Designing a nanobody against ribosomal protein uL24

Our target is uL24, a protein of the bacterial large ribosomal subunit. The site is a face of strands edged by loops, and the binder is a nanobody. Every structure and binding effect here is computed, not measured.

Target: MYKRVKIRKGDTVKVIAGGNKGKTGTVMQVLRKDDRVLVENVNMVTKHVKPSPANPQGGIEKKEAPIHISNVMVVDASGNATRIGRRRGDDGKLVRYSKKSDQSLN

Starting nanobody: EVQLVESGGGLVQAGGSLRLSCAASGSISSDTFMGWYRQAPGKQRVVVASIHGSSRIYYSNSVKGRFTISRDNAKNTVYLQMNSLKPEDTAVYYCWLLNRDFLSYWGQGTQVTVSS

This is the structural model for those sequences.
């Protein structure tokens, strides 16, 4: 079964399931092969960085871990968590829109 | 806790201009929506314009080309430049912020009256 990922880098999403439920953030990256996204400052995990020539002390870093697209919803310009549709815009190209508010998304 | 304070409303003749300002107090992430809603007498509050961060902008169709939203993140302030005002723009204008916990904050509103 073929799926399209409608979420793009730069979208604002609300997490709708899991330990980060209710949080919002900007999509930093879409991992299309896994149907996952990285969302800024959401789903933070601790990574231990080993000492290296470039970073002799190493240390502890916090990083965003991927979230499956089924666990987020895009937030439109009115602040609604919404499903996304596609339609032709004024220039004839497909644009995404909020199904809740009918607003175009970039 | 965020408090929003609007200014810049008033009475203006059709074809005129006004500039609204909204200063936010408190700790505000740049990864938020700020914007403007308006409520005309007897009608529901509706979005006029919004900005996410510093550059992701939306305008309602009724104001596109006439209004300009901008945001100064250093001052936690959002602006609405309203040009070519029409009597139909008469409303109470509310500053709006949506935070990272999906909570909305509203200003008290500022009256804009456009006389014909």
């Amino acid at each position: 079964m073929y799926k399209r990922v409608k979420i793009r880098k730069g979208d604002t999403v609300k997490v709708i399931a899991g330990g980060n439920k209710g949080k919002t953030g900007t999509v930093m990256q879409v991992l299309r092969k896994d149907d996952r996204v990285l969302v800024e400052n959401v789903n933070m995990v601790t990574k231990h960085v080993k000492p290296s020539p470039a970073n002799p002390q190493g240390g502890i870093e916090k990083k965003e871990a991927p979230i499956h697209i089924s666990n987020v919803m895009v937030v439109d310009a009115s602040g609604n968590a919404t499903r996304i549709g596609r339609r032709r815009g004024d220039d004839g190209k497909l644009v995404r829109y909020s199904k809740k508010s009918d607003q175009s998304l970039n | 806790e965020v408090q929003l304070v609007e200014s810049g409303g008033g009475l203006v003749q059709a074809g005129g201009s006004l500039r609204l300002s909204c200063a936010a107090s408190g700790s505000i992430s740049s990864d938020t929506f700020m914007g403007w809603y308006r409520q005309a007498p007897g009608k529901q509050r509706v979005v006029v314009a919004s900005i996410h961060g510093s550059s992701r902008i939306y305008y309602s169709n009724s104001v596109k080309g006439r209004f300009t939203i901008s945001r100064d993140n250093a001052k936690n302030t959002v602006y609405l430049q309203m040009n070519s005002l029409k009597p139909e723009d008469t409303a109470v204008y509310y500053c709006w912020l949506l935070n990272r916990d999906f909570l909305s904050y509203w200003g008290q509103g500022t009256q804009v009256t456009v006389s014909s």

Numbering runs sequentially along each chain, without an antibody scheme. All swaps are in the nanobody, and each candidate is compared with the baseline, the best design so far.

Problem: With L98I and R100I, would the nanobody be predicted to lose its grip?

Solution: Yes, badly, and no reliable pose emerges. In the baseline's CDR3, L98 rests on target G79, while R100 hydrogen-bonds to target T24, E40 and N41. Isoleucine branches near the backbone and may distort this loop, but either swap could be responsible.

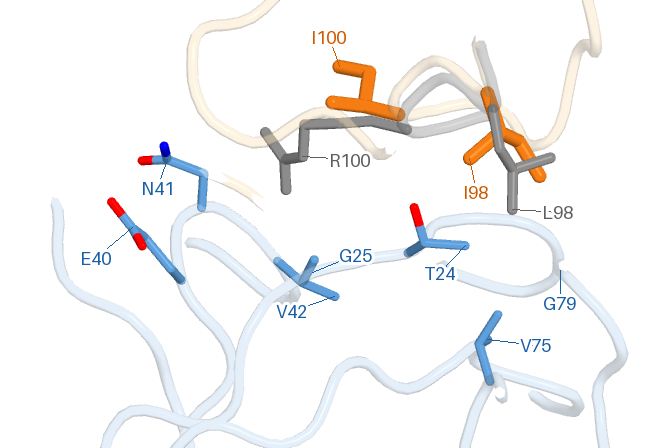
L98I and R100I overlaid on the earlier pose near target T24, N41 and G79, with old side chains gray, new ones orange and target residues blue. Dashes in these pictures mark polar contacts in a single prediction; only those that persist from model to model count as bonds in the text.

Problem: What is the net predicted effect of Y58P and R100N?

Solution: A large loss in binding, with no trustworthy pose. Proline removes the CDR2 ring that lies against target A77 and Q103, and asparagine lacks arginine's reach. We cannot divide the blame.

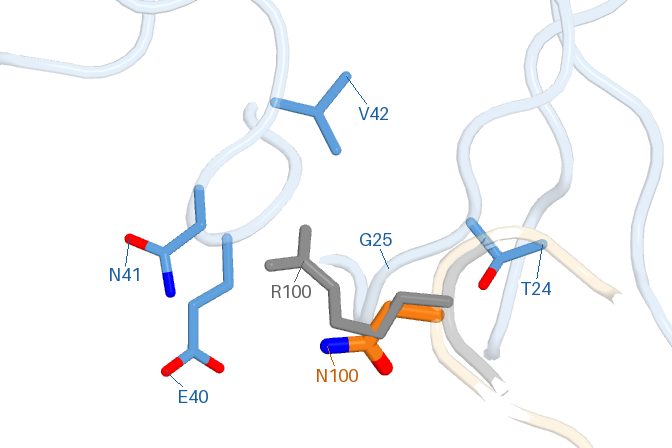
R100N overlaid on the earlier pose near target T24, E40 and N41.

Problem: True or false: G53S with F102G strengthens modelled binding.

Solution: False; it becomes far weaker, and the pose is uncertain. G53 in CDR2 has no steady contact, but F102 in CDR3 covers target K14, T24, V75, G79 and A81. Losing that broad nonpolar contact is the likelier cause.

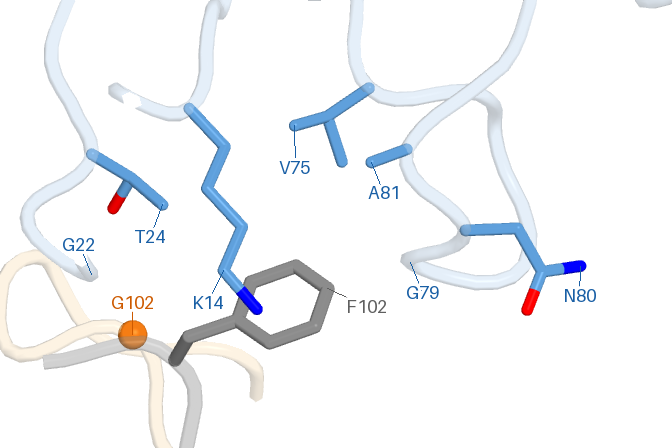
F102G beside target K14, T24, V75 and A81.

Problem: Do D31N and F33L, both in CDR1, improve predicted binding?

Solution: Yes, and they enter the baseline. D31 hydrogen-bonds to target T26 but sits near the like charge of target E40. Neutral N31 rests on T26 and bonds to E40. F33 packs against target T12 and V75, whereas L33 only grazes V75 and D76. Charge relief may outweigh this and the contacts lost at binder S50, L98 and R100.

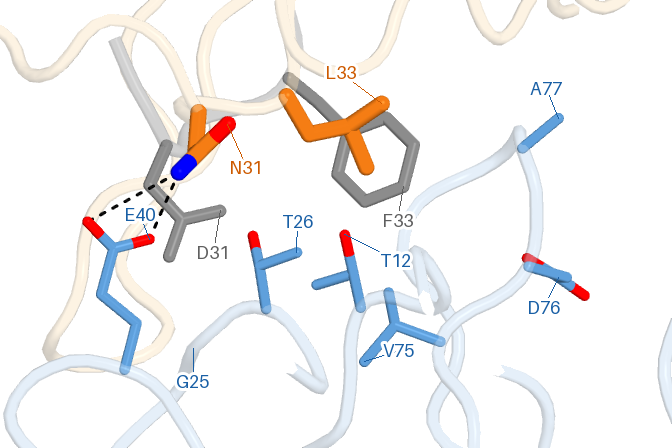
D31N and F33L near target T12, T26, E40 and V75.

Problem: Explain whether R56N with R100G gains or loses computed affinity.

Solution: Neither; it is about conserved, so the baseline stays. In CDR2, N56 gives up arginine's hydrogen bond to target G10. G100 loses the bond to target N41 but keeps the backbone pairing with target T24, which needs no side chain.

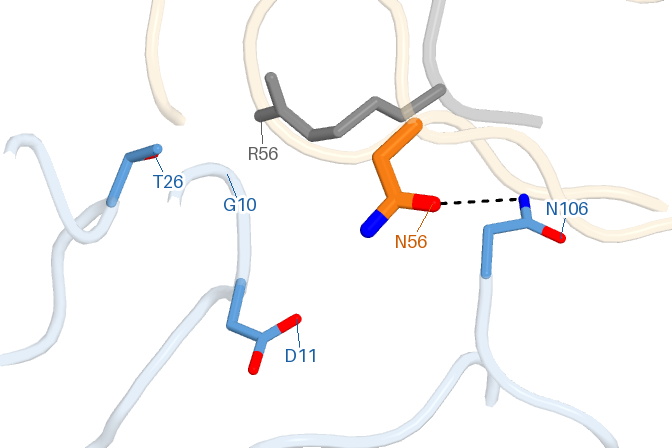
R56N near target G10, D11 and N106.

Problem: Would N31H and D101N loosen the modelled grip?

Solution: No, it tightens, and both carry forward. H31 stays on target T26 but drops the bond to E40. In CDR3, N101 replaces a salt bridge to target K23 with a neutral hydrogen bond. These contacts do not explain the gain.

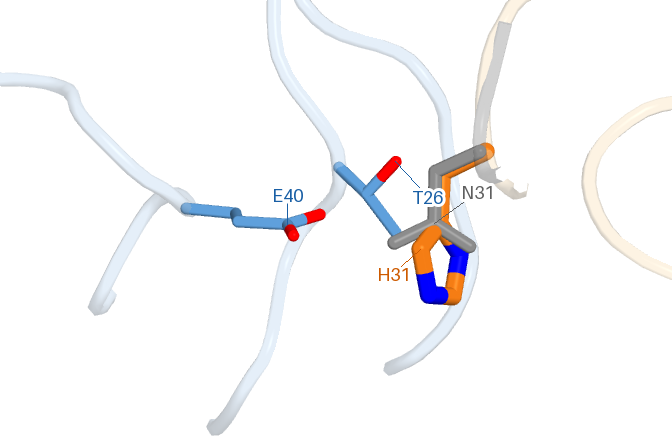
N31H beside target T26 and E40.

Problem: What net change is expected from L33Y with N101S?

Solution: A large loss in binding, without a dependable pose. Tyrosine may crowd target T12, V75 and D76, which leucine only brushes, and serine may be too short to reach target K23 as N101 does.

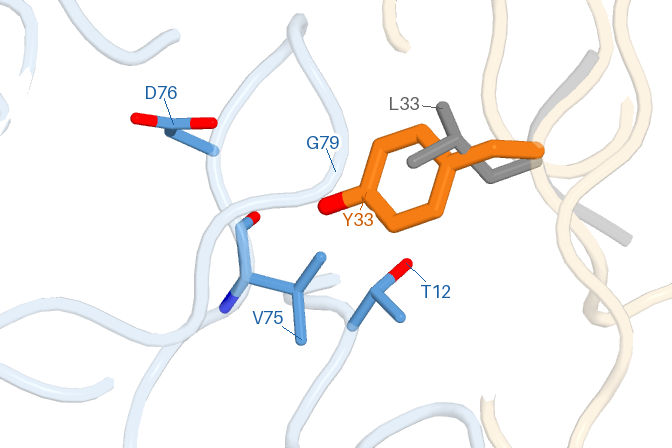
L33Y overlaid on the earlier pose near target T12, V75 and D76.

Problem: True or false: H31I with L33I strengthens predicted binding.

Solution: True, and this becomes the baseline. I31 leaves target T26, but I33 packs against target T12, where leucine barely reaches. Binder T32 also settles on target T24, though R100 nears the like charge of target K23. Isoleucine's shape at 33 plausibly helps.

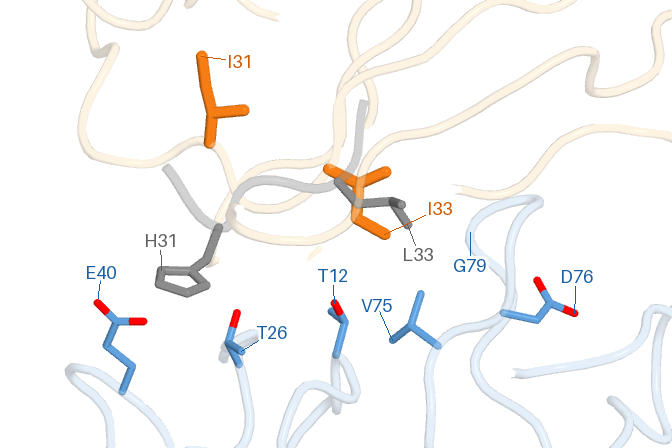
H31I and L33I near target T12, T26 and V75.

Problem: Do I57V and Y58E improve computed binding?

Solution: No, they make it much worse. V57 keeps this CDR2 position's backbone bond to target N106. E58 still touches target A77 and shifts from Q103 to L105, but offers a charge in place of a ring. Binder S50 and R56 lose hydrogen bonds to the target backbone.

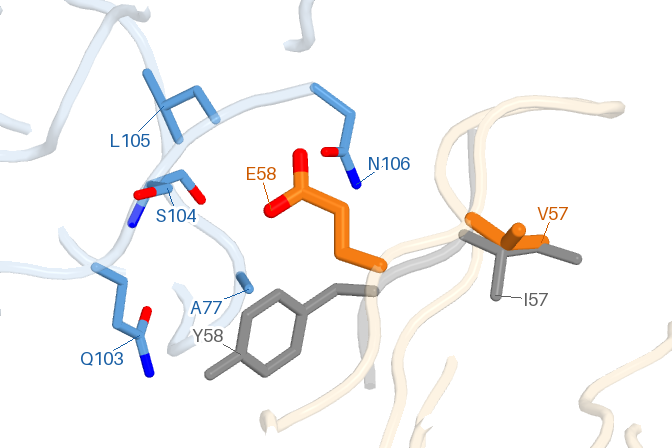
I57V and Y58E near target A77, Q103, L105 and N106.

Problem: Explain whether I57K with Y58V gains or loses predicted affinity.

Solution: It loses a great deal. K57 gives up the bond to target N106, and the smaller V58 touches A77 but not Q103. Binder S50 again loses its bond to target A77. Proline, glutamate and valine at 58 all accompany large losses, suggesting that the ring matters.

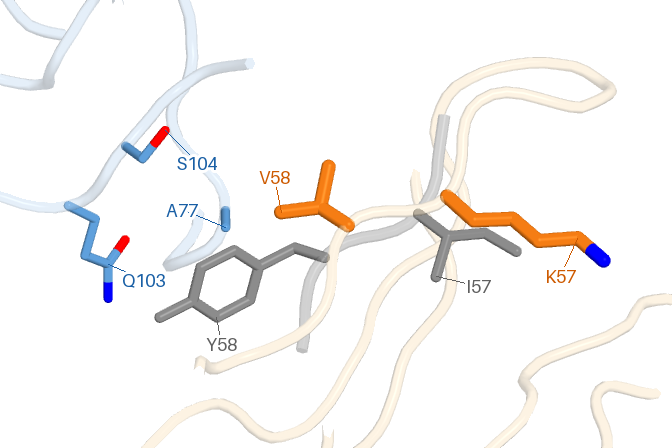
I57K and Y58V near target A77 and Q103.

Problem: Would T32S and G53M cost the nanobody any modelled grip?

Solution: No, it stays about the same, and so does the baseline. S32 loosens threonine's contact with target T24, while M53, like glycine, only skims target T26. Binder S54 gains a bond to target G10 as S50 and I57 lose theirs, perhaps an even trade.

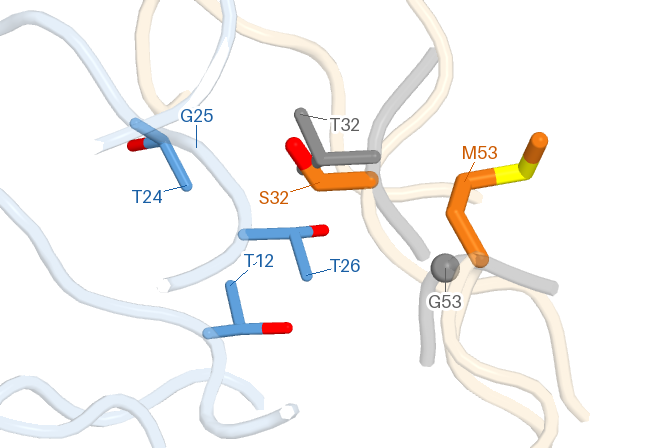
T32S and G53M near target T12, T24 and T26.

Problem: What is the net predicted effect of R56N and R100G on the present baseline?

Solution: Essentially none, and neither is kept. N56 exchanges a salt bridge with target D11 and a bond to K9 for hydrogen bonds to G10 and N106. G100 loses target N41 but holds T24. Removing the arginines also removes like charges near target R96 and K23, which may compensate.

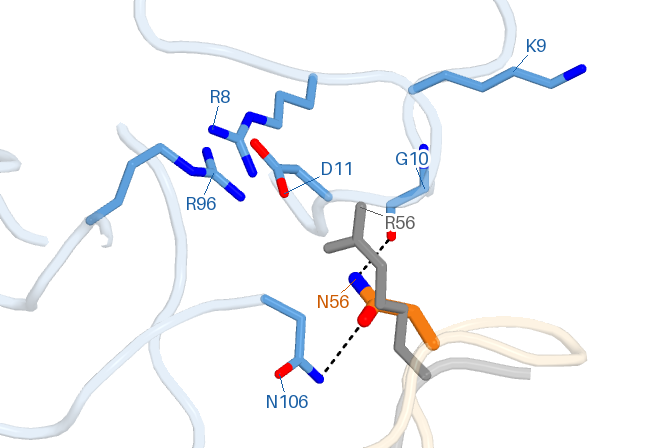
R56N near target K9, G10, D11, R96 and N106.

Problem: True or false: I33F with I57M strengthens computed binding.

Solution: False; it gets weaker. F33 extends isoleucine's contact with target T12 to V75, D76 and A77, and M57 keeps the backbone bond to target N106. However, binder framework residue Y37 stops packing against target S78, so the ring may disturb the fit nearby.

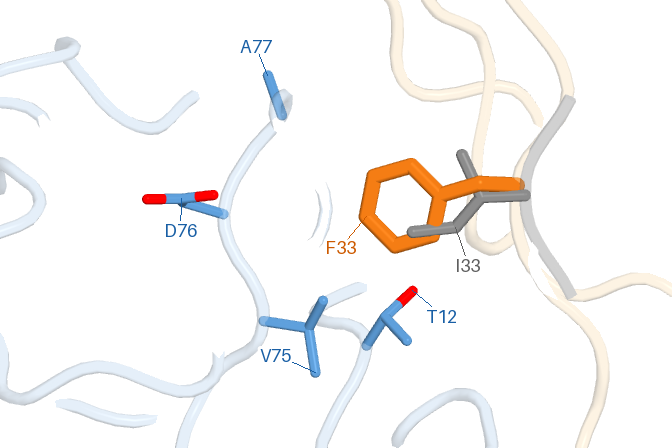
I33F against target T12, V75, D76 and A77.

Problem: Do I33F and N99D improve predicted binding?

Solution: No, they make it worse. F33 spreads over the same patch, and D99 in CDR3, like asparagine, hardly meets target T24. Binder F102 loses target A81. Phenylalanine is common to both of these losses, suggesting that wider contact at 33 need not mean better fit.

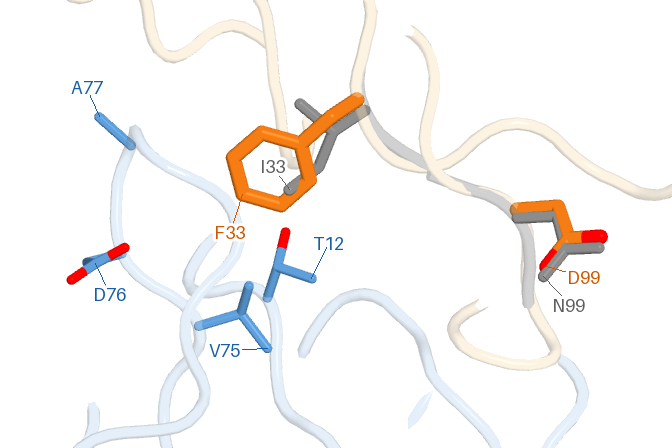
I33F and N99D, with target T12, V75, D76 and A77.

Problem: Explain whether I31N with H52F gains or loses modelled affinity.

Solution: It gains, and both swaps join the baseline. I31 has no steady partner, whereas N31 packs against target G25 and E40 and bonds to the E40 backbone. In CDR2, F52 trades histidine's hydrogen bond to target T12 for packing on D76 and A77. Binder I33, S50 and S54 also gain contacts, suggesting a snugger fit from the pair.

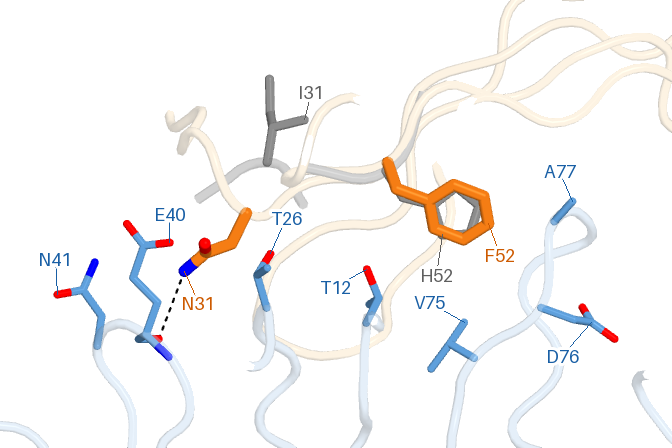
I31N and H52F near target T12, E40, D76 and A77.

Problem: Would I33L with R100G be expected to loosen the grip?

Solution: Yes, sharply. Leucine gives up isoleucine's packing on target T12 and V75, G100 loses target N41, and binder S50 and S54 lose contacts. Since R100G appears in neutral candidates, suspicion falls on leucine or the combination.

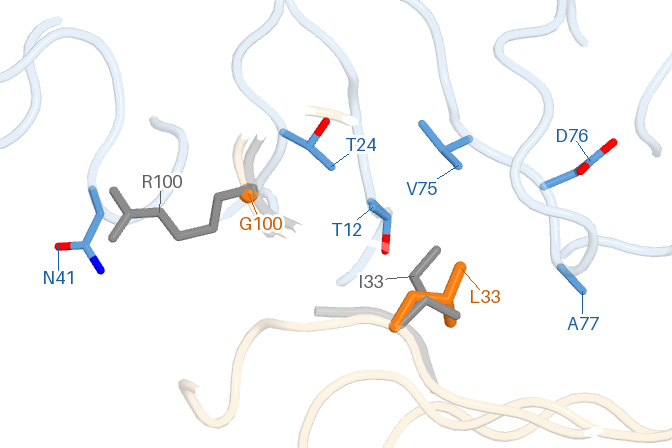
I33L and R100G near target T12, T24, N41 and V75.

Problem: What is the net computed effect of T32Y with R100G?

Solution: A large loss in binding. Neither T32 nor Y32 steadily touches the target, and G100 again loses target N41. Yet binder I33 comes off target V75 and binder S54 off G10, so the bulky tyrosine may act indirectly.

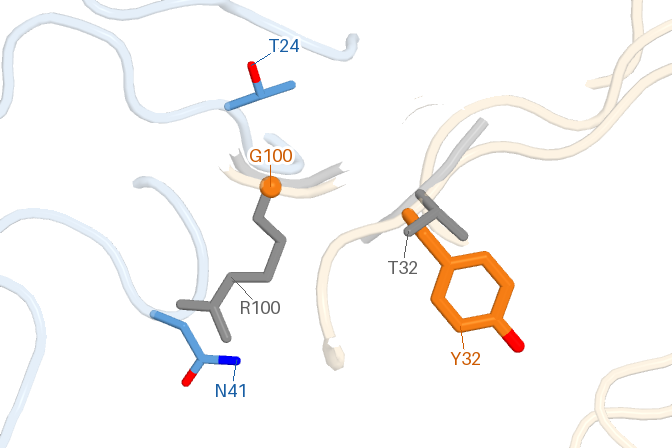
T32Y and R100G, with target T24 and N41.

Problem: True or false: S55G with R100G strengthens predicted binding.

Solution: False; it is essentially unchanged, and the baseline stands. Position 55 in CDR2 has no steady contact either way. G100 keeps target T24 and loses N41, as in the previous two candidates, so R100G alone is unlikely to explain their losses.

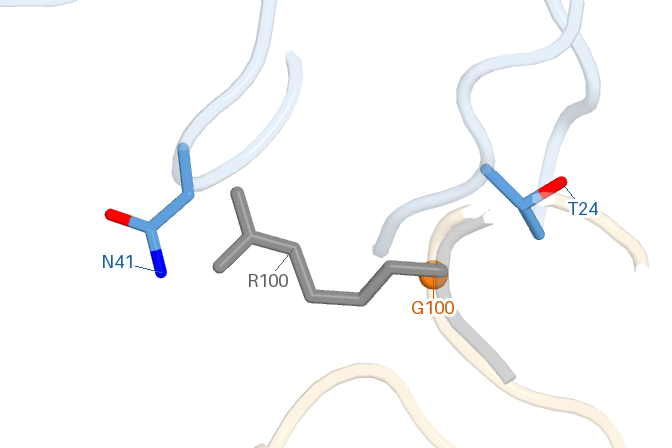
R100G beside target T24 and N41.

The best design carries D31N, F33I, H52F and D101N. It is predicted to bind far better than the start, with a confidently modelled interface.

Final nanobody: EVQLVESGGGLVQAGGSLRLSCAASGSISSNTIMGWYRQAPGKQRVVVASIFGSSRIYYSNSVKGRFTISRDNAKNTVYLQMNSLKPEDTAVYYCWLLNRNFLSYWGQGTQVTVSS

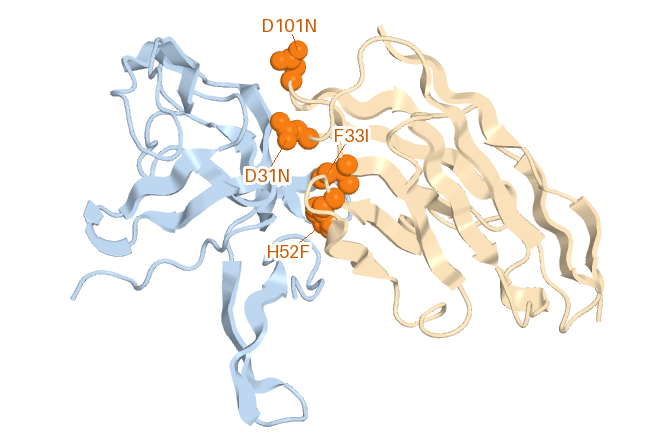
The final complex, target pale blue and binder pale orange, with side chains that differ from the start as orange spheres.

What does this target want? The predictions favor nonpolar cover for its stretch from V75 to A81: binder I33 on T12 and V75, F52 on D76 and A77, Y58 on A77 and Q103, W96 on A77 through G79, and F102 on K14, V75 and A81. Binder Y37, S50 and S54 add hydrogen bonds to the target backbone.

At the edges, they favor neutral asparagines at binder 31 and 101, facing target E40 and K23, although 31 accepts several residues. The backbone pairing of binder 100 with target T24 persists even with glycine, and the arginines at 56 and 100 can be replaced in some settings.

They argue against removing the rings at 58 or 102, replacing I33 with leucine or an aromatic residue, adding bulk at 32, or keeping an acid at 31. Because every swap comes paired with another, each of these preferences remains an inference.